Target, bacterial S-adenosylmethionine tRNA ribosyltransferase: MADPTPERIAEVLRARLARGTSACPSEIARALRPRGWRPLMDPVREVAARLAERGELEVTQRGEPVDPARARGPVRYRRAKPGGGPPG

Starting minibinder: SREEVIRKIREMIRTVKELIRLMKELIRKKGGKNERKYQRQLEALRDLLRDLQLVLRDAERGEDDNDEEMEAEAQQYFNEGIRILREAA

Co-folded model of the target and the binder:
């Protein structure tokens, strides 16, 4: 079978973050494919970046929101608070 | 070996639990204007503990078959935990 679609990845991300705790990208990749999950890391990051642009999640590092394009080291995803509209 | 990697991850988990205890003590003694920052750092340590526990679970269940990459992943989470406490101190 082919790799998961971006829509499937978004579905898994949303479901996981609805629990109210943060998740690292590898936890999402593992949920999608427990064996052979490591190649899914970049697809997961790409989908998460799009959801962050829509204000659906935040990318954090050490408990603080970060710009995913500038982050170095492990990041986490968490559900965005209501009212997270575009800057402006 | 897998058994050696599991032992190392368990030691990392024990250490991160101690870092959490130390961070709680730091918050109690030094809170003040930095308390929100310390609370976010404490939550980040708890998140890293969950990440290490996930790696351990996969190791014990045989769901990740790359011992070297598994150890490297755990080491990255552990190193981030150490960095958090150093920045708080």
């Amino acid at each position: 079978m082919a790799d998961p679609t971006p829509e499937r990845i978004a579905e898994v991300l949303r479901a996981r973050l609805a629990r109210g705790t943060s998740a690292c990208p590898s936890e999402i990749a593992r949920a999608l494919r427990p064996r052979g999950w490591r190649p899914l890391m970049d697809p997961v990051r790409e989908v998460a970046a799009r959801l962050a642009e829509r204000g659906e999640l935040e990318v954090t590092q050490r408990g603080e929101p970060v710009d995913p394009a500038r982050a170095r080291g492990p990041v986490r995803y968490r559900r965005a608070k209501p009212g997270g509209g575009p800057p402006g | 070996s897998r058994e050696e990697v599991i032992r190392k991850i368990r030691e990392m988990i024990r250490t991160v639990k101690e870092l959490i205890r130390l961070m709680k003590e730091l918050i109690r003694k030094k809170g003040g204007k930095n308390e929100r920052k310390y609370q976010r750092q404490l939550e980040a340590l708890r998140d890293l503990l969950r990440d290490l526990q996930l790696v351990l679970r996969d190791a014990e269940r045989g769901e990740d078959d790359n011992d070297e990459e598994m150890e490297a992943e755990a080491q990255q989470y552990f190193n981030e935990g150490i960095r958090i406490l150093r920045e708080a101190a």

All structures here were computed models, and the binding outcomes were predictions drawn from them rather than measurements.

## Mutant 1

Arginine in place of the binder's Asp64 was predicted to impair binding severely. This loop aspartate had formed a salt bridge with the target's Arg38, and the mutant could not be placed reliably on the target. Turning an attraction into a repulsion was the likely cause. The starting design remained the parent.

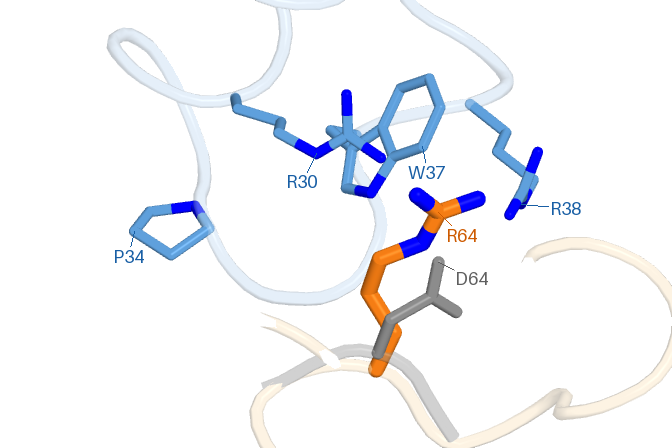
Arginine in place of Asp64, overlaid on the parent's pose near target Arg30, Pro34, Trp37 and Arg38, with the old side chain gray, the new one orange and target residues blue. These views use one predicted model apiece and draw its polar contacts as dashes; the discussion ignores those that don't recur across predictions.

## Mutant 2

With lysine in place of Asp51 and tryptophan in place of Leu54, both in the binder's second helix, the predicted effect was strongly negative. Asp51 had paired with target Arg76 and rested against Cys24, while Leu54 lay against target Arg30. No dependable pose emerged, so charge reversal and added bulk both stayed suspects. The parent was kept.

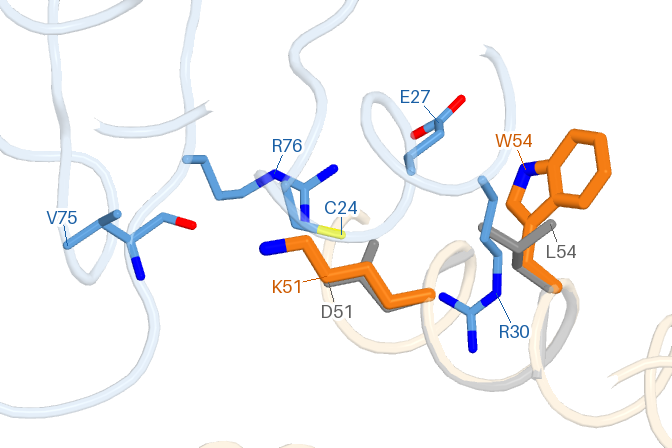
Lysine in place of Asp51 and tryptophan in place of Leu54, overlaid on the parent's pose near target Cys24, Glu27, Arg30 and Arg76.

## Mutant 3

Glutamate in place of Asp58, alanine in place of Glu69, glutamine in place of Glu73 and proline in place of Gln76 were together predicted to be very harmful, and were dropped. The original acids had formed salt bridges with the target's Arg30 and Arg38. The mutant's pose was uncertain, but it had less negative charge to offer those arginines, and proline may have distorted the binder's third helix.

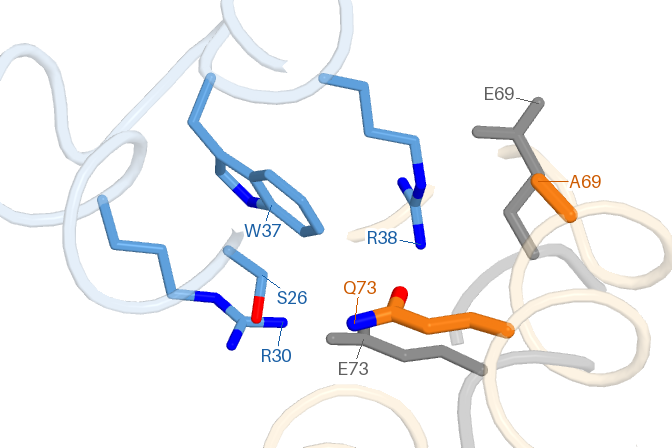
Glutamine in place of Glu73 and alanine in place of Glu69, with target Ser26, Arg30, Trp37 and Arg38.

## Mutant 4

This mutant had glutamate in place of Arg40, histidine in place of Glu69, glutamate in place of Gln76 and threonine in place of Glu87, and was predicted to impair binding. In the parent's second helix, Arg40 had paired with target Glu64 and hydrogen-bonded to the Gly63 backbone. An acid there might repel Glu64, though with several replacements and no trustworthy pose, the cause stayed open. The parent stood.

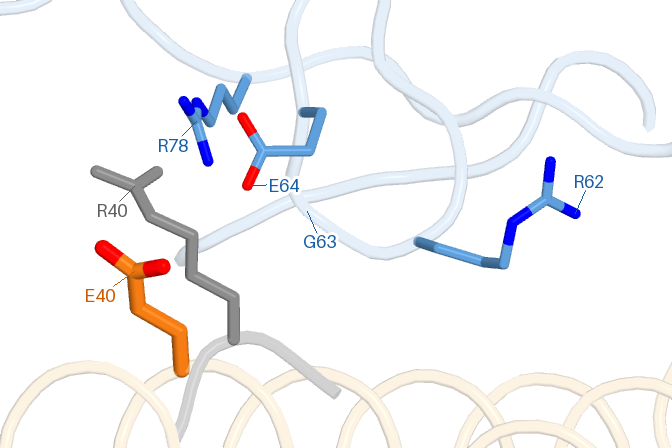
Glutamate in place of Arg40, with target Arg62, Gly63, Glu64 and Arg78.

## Mutant 5

Isoleucine in place of Leu26, with leucine in place of Glu87, was predicted to be helpful. Binder position 26, in the first helix, made no lasting target contact, and position 87, near the end of the third, only grazed target Arg62 before and after. The contacts did not explain the gain. This mutant became the parent.

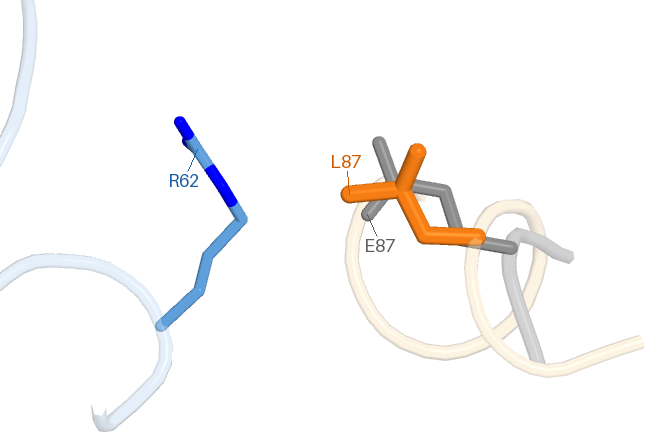
Leucine in place of Glu87, with target Arg62.

## Mutant 6

Leucine in place of Glu63 was predicted to improve binding. The binder's loop glutamate had only brushed the target's Pro34 and Arg35, whereas leucine settled against Arg35. Binder Asp58 also gained packing against target Arg30. An arginine has a nonpolar stretch beneath its charged tip, and leucine probably made use of it. The replacement was carried forward.

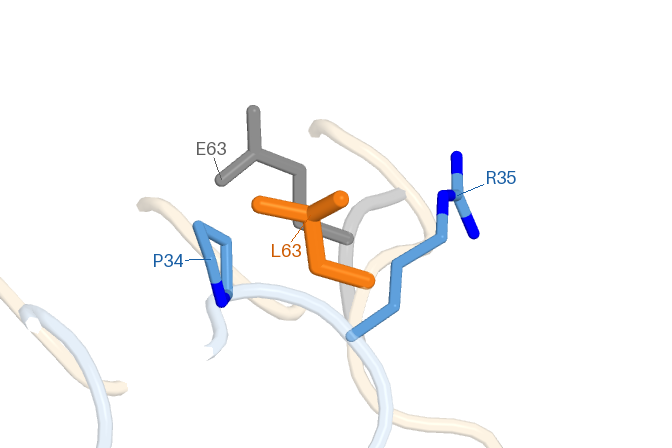
Leucine in place of Glu63, with target Pro34 and Arg35.

## Mutant 7

Alanine in place of Glu69 was predicted to be harmless, leaving binding about the same. This third-helix position lost its salt bridge to target Arg38 but still leaned on that side chain. The bridge was apparently dispensable, perhaps because binder Asp64 and Glu73 also served Arg38. The parent kept its glutamate.

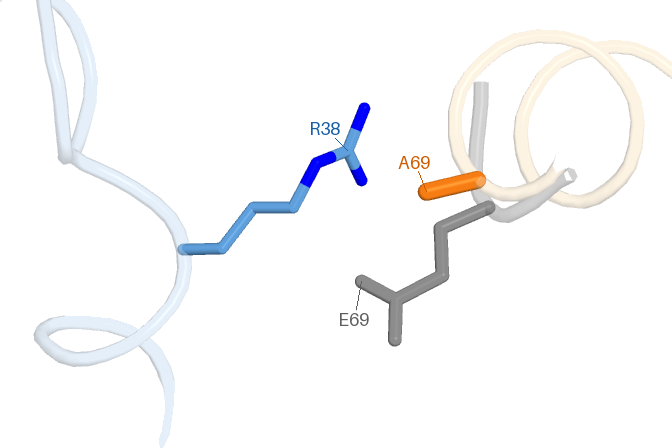
Alanine in place of Glu69, with target Arg38.

## Mutant 8

For phenylalanine in place of Glu80, the predicted effect was negative. Like the glutamate, the ring reached from the binder's third helix to touch target Arg62 and Pro74, but it could not form the salt bridge with Arg62. Packing seemed a poor substitute for charge here, and Glu80 stayed.

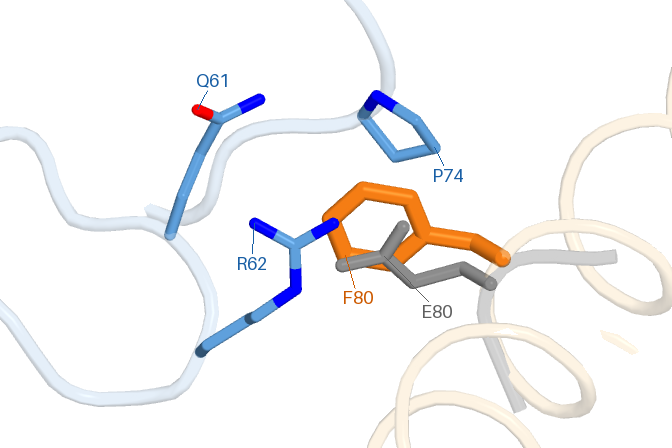
Phenylalanine in place of Glu80, with target Arg62 and Pro74.

## Mutant 9

Glutamine in place of Glu43, alanine in place of Glu69, methionine in place of Gln75 and glutamate in place of Leu87 were jointly predicted to improve binding. Binder positions 43 and 75 had no consistent target contact, and Ala69 again rested on target Arg38. The restored Glu87 now formed a salt bridge with target Arg62, which it had not done in the starting design. That was a plausible contributor, though it was not isolated. All four replacements entered the new parent.

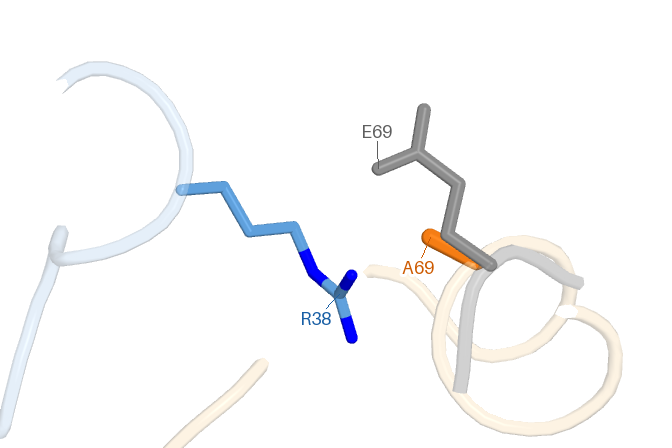
Alanine in place of Glu69, with target Arg38.

## Mutant 10

Glutamate in place of Asp51 and aspartate in place of Glu87 were predicted to be very harmful as a pair. Both binder acids kept their salt bridges, to target Arg76 and Arg62 respectively, so the contacts left the drop unexplained. Side-chain length may have mattered, especially at position 51, close to the like-charged target Glu27. Neither replacement was kept.

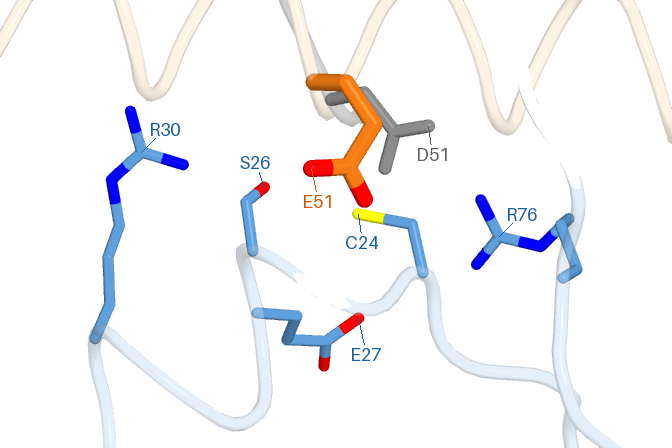
Glutamate in place of Asp51, with target Cys24, Glu27 and Arg76.

## Mutant 11

Alanine in place of Glu80 was predicted to impair binding. It still touched target Pro74 but gave up the salt bridge to Arg62. A small and a large nonpolar side chain had now both fared worse, which pointed to the charge as the useful feature. The parent was unchanged.

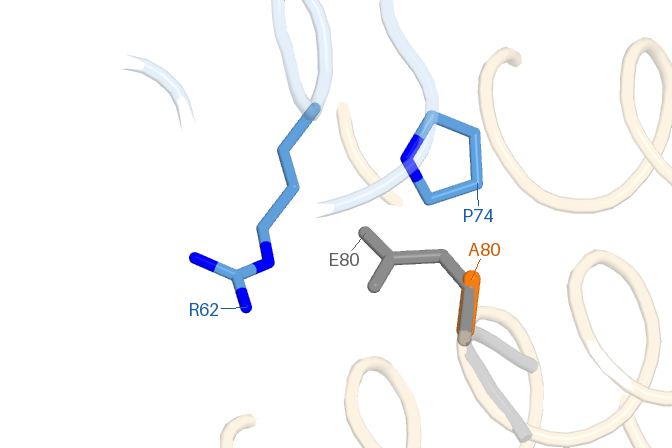
Alanine in place of Glu80, with target Arg62 and Pro74.

## Mutant 12

The predicted effect of tryptophan in place of Glu73 was negative. From the binder's third helix, the glutamate had hydrogen-bonded to target Ser26, paired with Arg30 and Arg38, and touched Trp37. Tryptophan lay against the target's Ser26, Trp37 and Met41, but this apparently did not repay the lost polar network. Glu73 was retained.

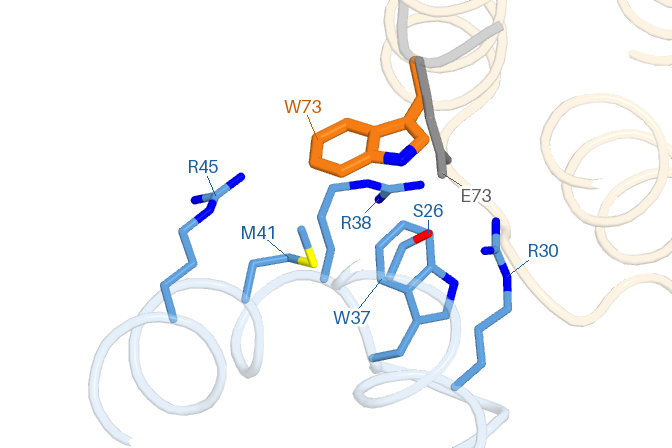
Tryptophan in place of Glu73, with target Ser26, Arg30, Trp37, Arg38 and Met41.

## Mutant 13

Leucine in place of Arg40, methionine in place of Leu63, histidine in place of Gln76 and aspartate in place of Glu80 made a set predicted to be harmful. Binder Met63 added packing on target Pro34, and His76 on target Gly73 and Pro74, while Asp80 still paired with target Arg62. However, the salt bridges from binder position 40 to target Glu64 and from binder Glu87 to Arg62 disappeared. Those losses may have outweighed the packing, and the set was discarded.

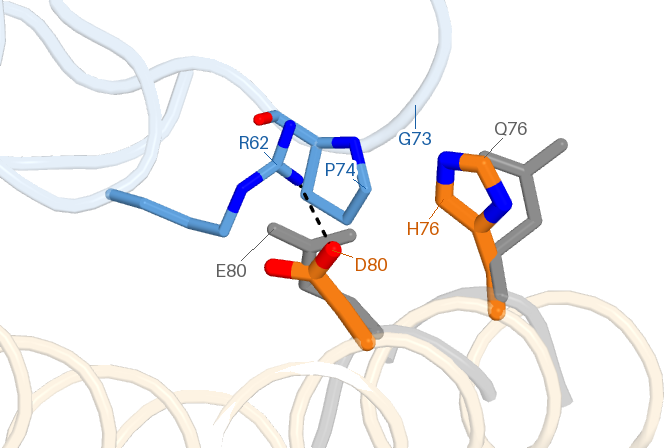
Aspartate in place of Glu80 and histidine in place of Gln76, with target Arg62, Gly73 and Pro74.

## Mutant 14

With methionine in place of both Leu54 and Leu63, lysine in place of Glu73 and aspartate in place of Glu87, the predicted effect was strongly negative. Binder Lys73 lost the glutamate's polar network and sat near the like-charged target Arg45. Asp87 no longer reached target Arg62, and binder Met54 and Arg50 lost their hold on target Glu27. The charge reversal was a likely culprit, but not the only candidate. The parent stayed.

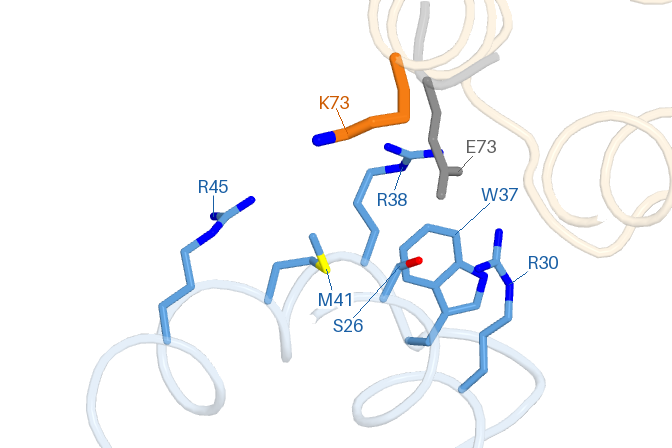
Lysine in place of Glu73, with target Ser26, Arg30, Arg38 and Arg45.

## Mutant 15

Tyrosine in place of Arg40 was predicted to impair binding greatly. The binder's arginine had lain along target Gly63 and Glu64, pairing with the latter, whereas tyrosine merely skimmed target Arg78. This lone replacement suggested that the long, positive side chain mattered, consistent with the earlier sets containing glutamate or leucine here. Arg40 was kept.

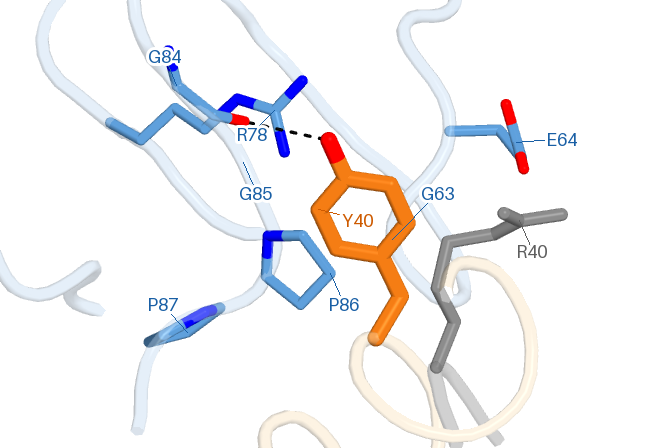
Tyrosine in place of Arg40, with target Gly63, Glu64 and Arg78.

## Mutant 16

Glutamate in place of Asp51, combined with lysine in place of Glu73, was predicted to be very harmful. No reliable pose was found. Lysine would have put positive charge where the binder's acid had joined target Arg30 and Arg38, but both replacements had appeared in poor mutants before, and neither was tested alone. The parent remained.

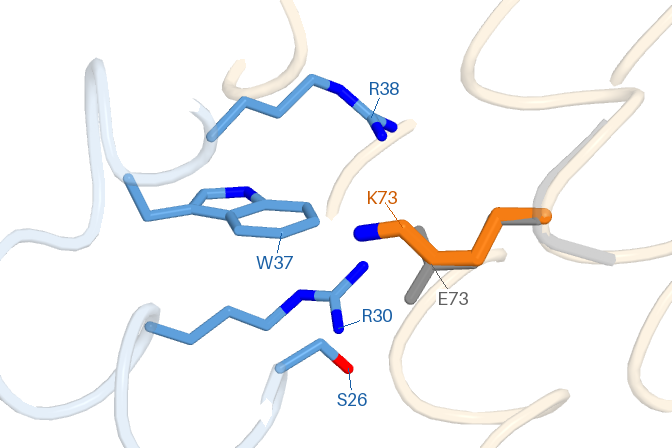
Lysine in place of Glu73, overlaid on the parent's pose near target Ser26, Arg30, Trp37 and Arg38.

## Mutant 17

Isoleucine in place of Asp47, alanine in place of Asp51, arginine in place of Leu54 and glutamine in place of Arg83 were predicted to impair binding severely, and were not adopted. Both second-helix aspartates had paired with target Arg76, and the mutant had no convincing pose. Losing them while adding positive charge beside target Arg30 probably outweighed any relief of repulsion between binder Arg83 and target Arg62.

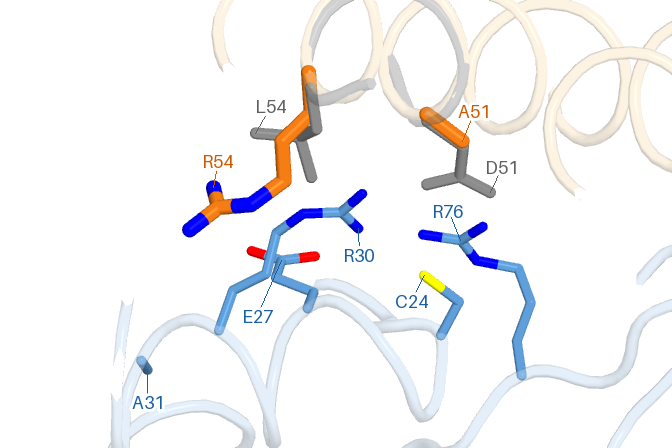
Arginine in place of Leu54 and alanine in place of Asp51, overlaid on the parent's pose near target Cys24, Glu27, Arg30 and Arg76.

## Mutant 18

For arginine in place of Leu54 and glutamate in place of each of Asp58, Ala69 and Gln76, the predicted effect was strongly negative. Binder Arg54 paired with target Glu27 but sat near the like-charged Arg30, and binder Arg50 lost its own bridge to Glu27. Glu58 kept the aspartate's bridge to Arg30 but not its hydrogen bond to target Trp37, and binder Leu63 came off target Arg35. Glu69's regained bridge to target Arg38 evidently could not compensate, so the parent was retained.

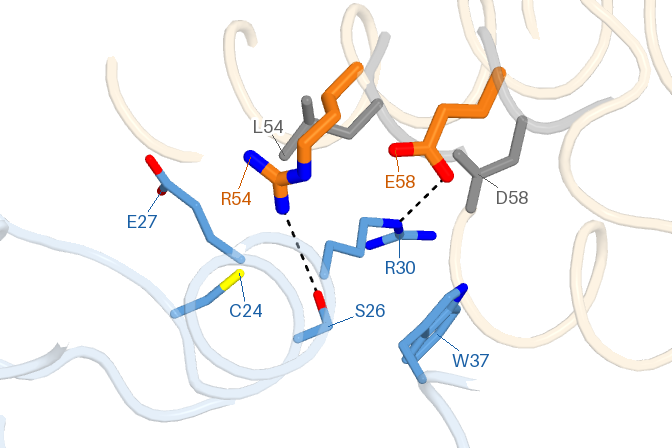
Arginine in place of Leu54 and glutamate in place of Asp58, with target Glu27, Arg30 and Trp37.

## What the predictions favored

Mutant 9 was the best design overall, with a confidently modeled interface and far better predicted binding than the start. It carried Ile26, Gln43, Leu63, Ala69 and Met75, with Glu87 restored.

Final sequence: SREEVIRKIREMIRTVKELIRLMKEIIRKKGGKNERKYQRQLQALRDLLRDLQLVLRDAERGLDDNDEAMEAEAMQYFNEGIRILREAA

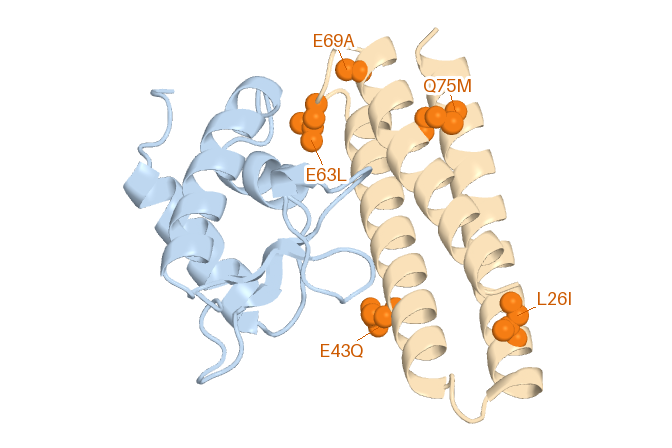
The final complex, with the target pale blue, the binder pale orange and side chains differing from the start as orange spheres.

Against this arginine-rich surface, the predictions favored well-placed binder acids: Asp47 and Asp51 for target Arg76, Asp58 and Glu73 for Arg30, Asp64 and Glu73 for Arg38, and Glu80 and Glu87 for Arg62. Single replacements supported Asp64, Glu73 and Glu80 directly, while evidence for the others came from combinations. Binder Glu73 and Tyr77 also hydrogen-bonded to target Ser26.

Positive charge was favored at binder position 40, facing target Glu64. Leucine suited position 63 against target Arg35 and, less certainly, position 54 against Glu27 and Arg30, while alanine sufficed at 69. The models argued against reversing interface charges or trading the salt bridges at 40, 73 and 80 for nonpolar packing. Even swaps between aspartate and glutamate called for caution, since every mutant containing one was predicted to bind worse.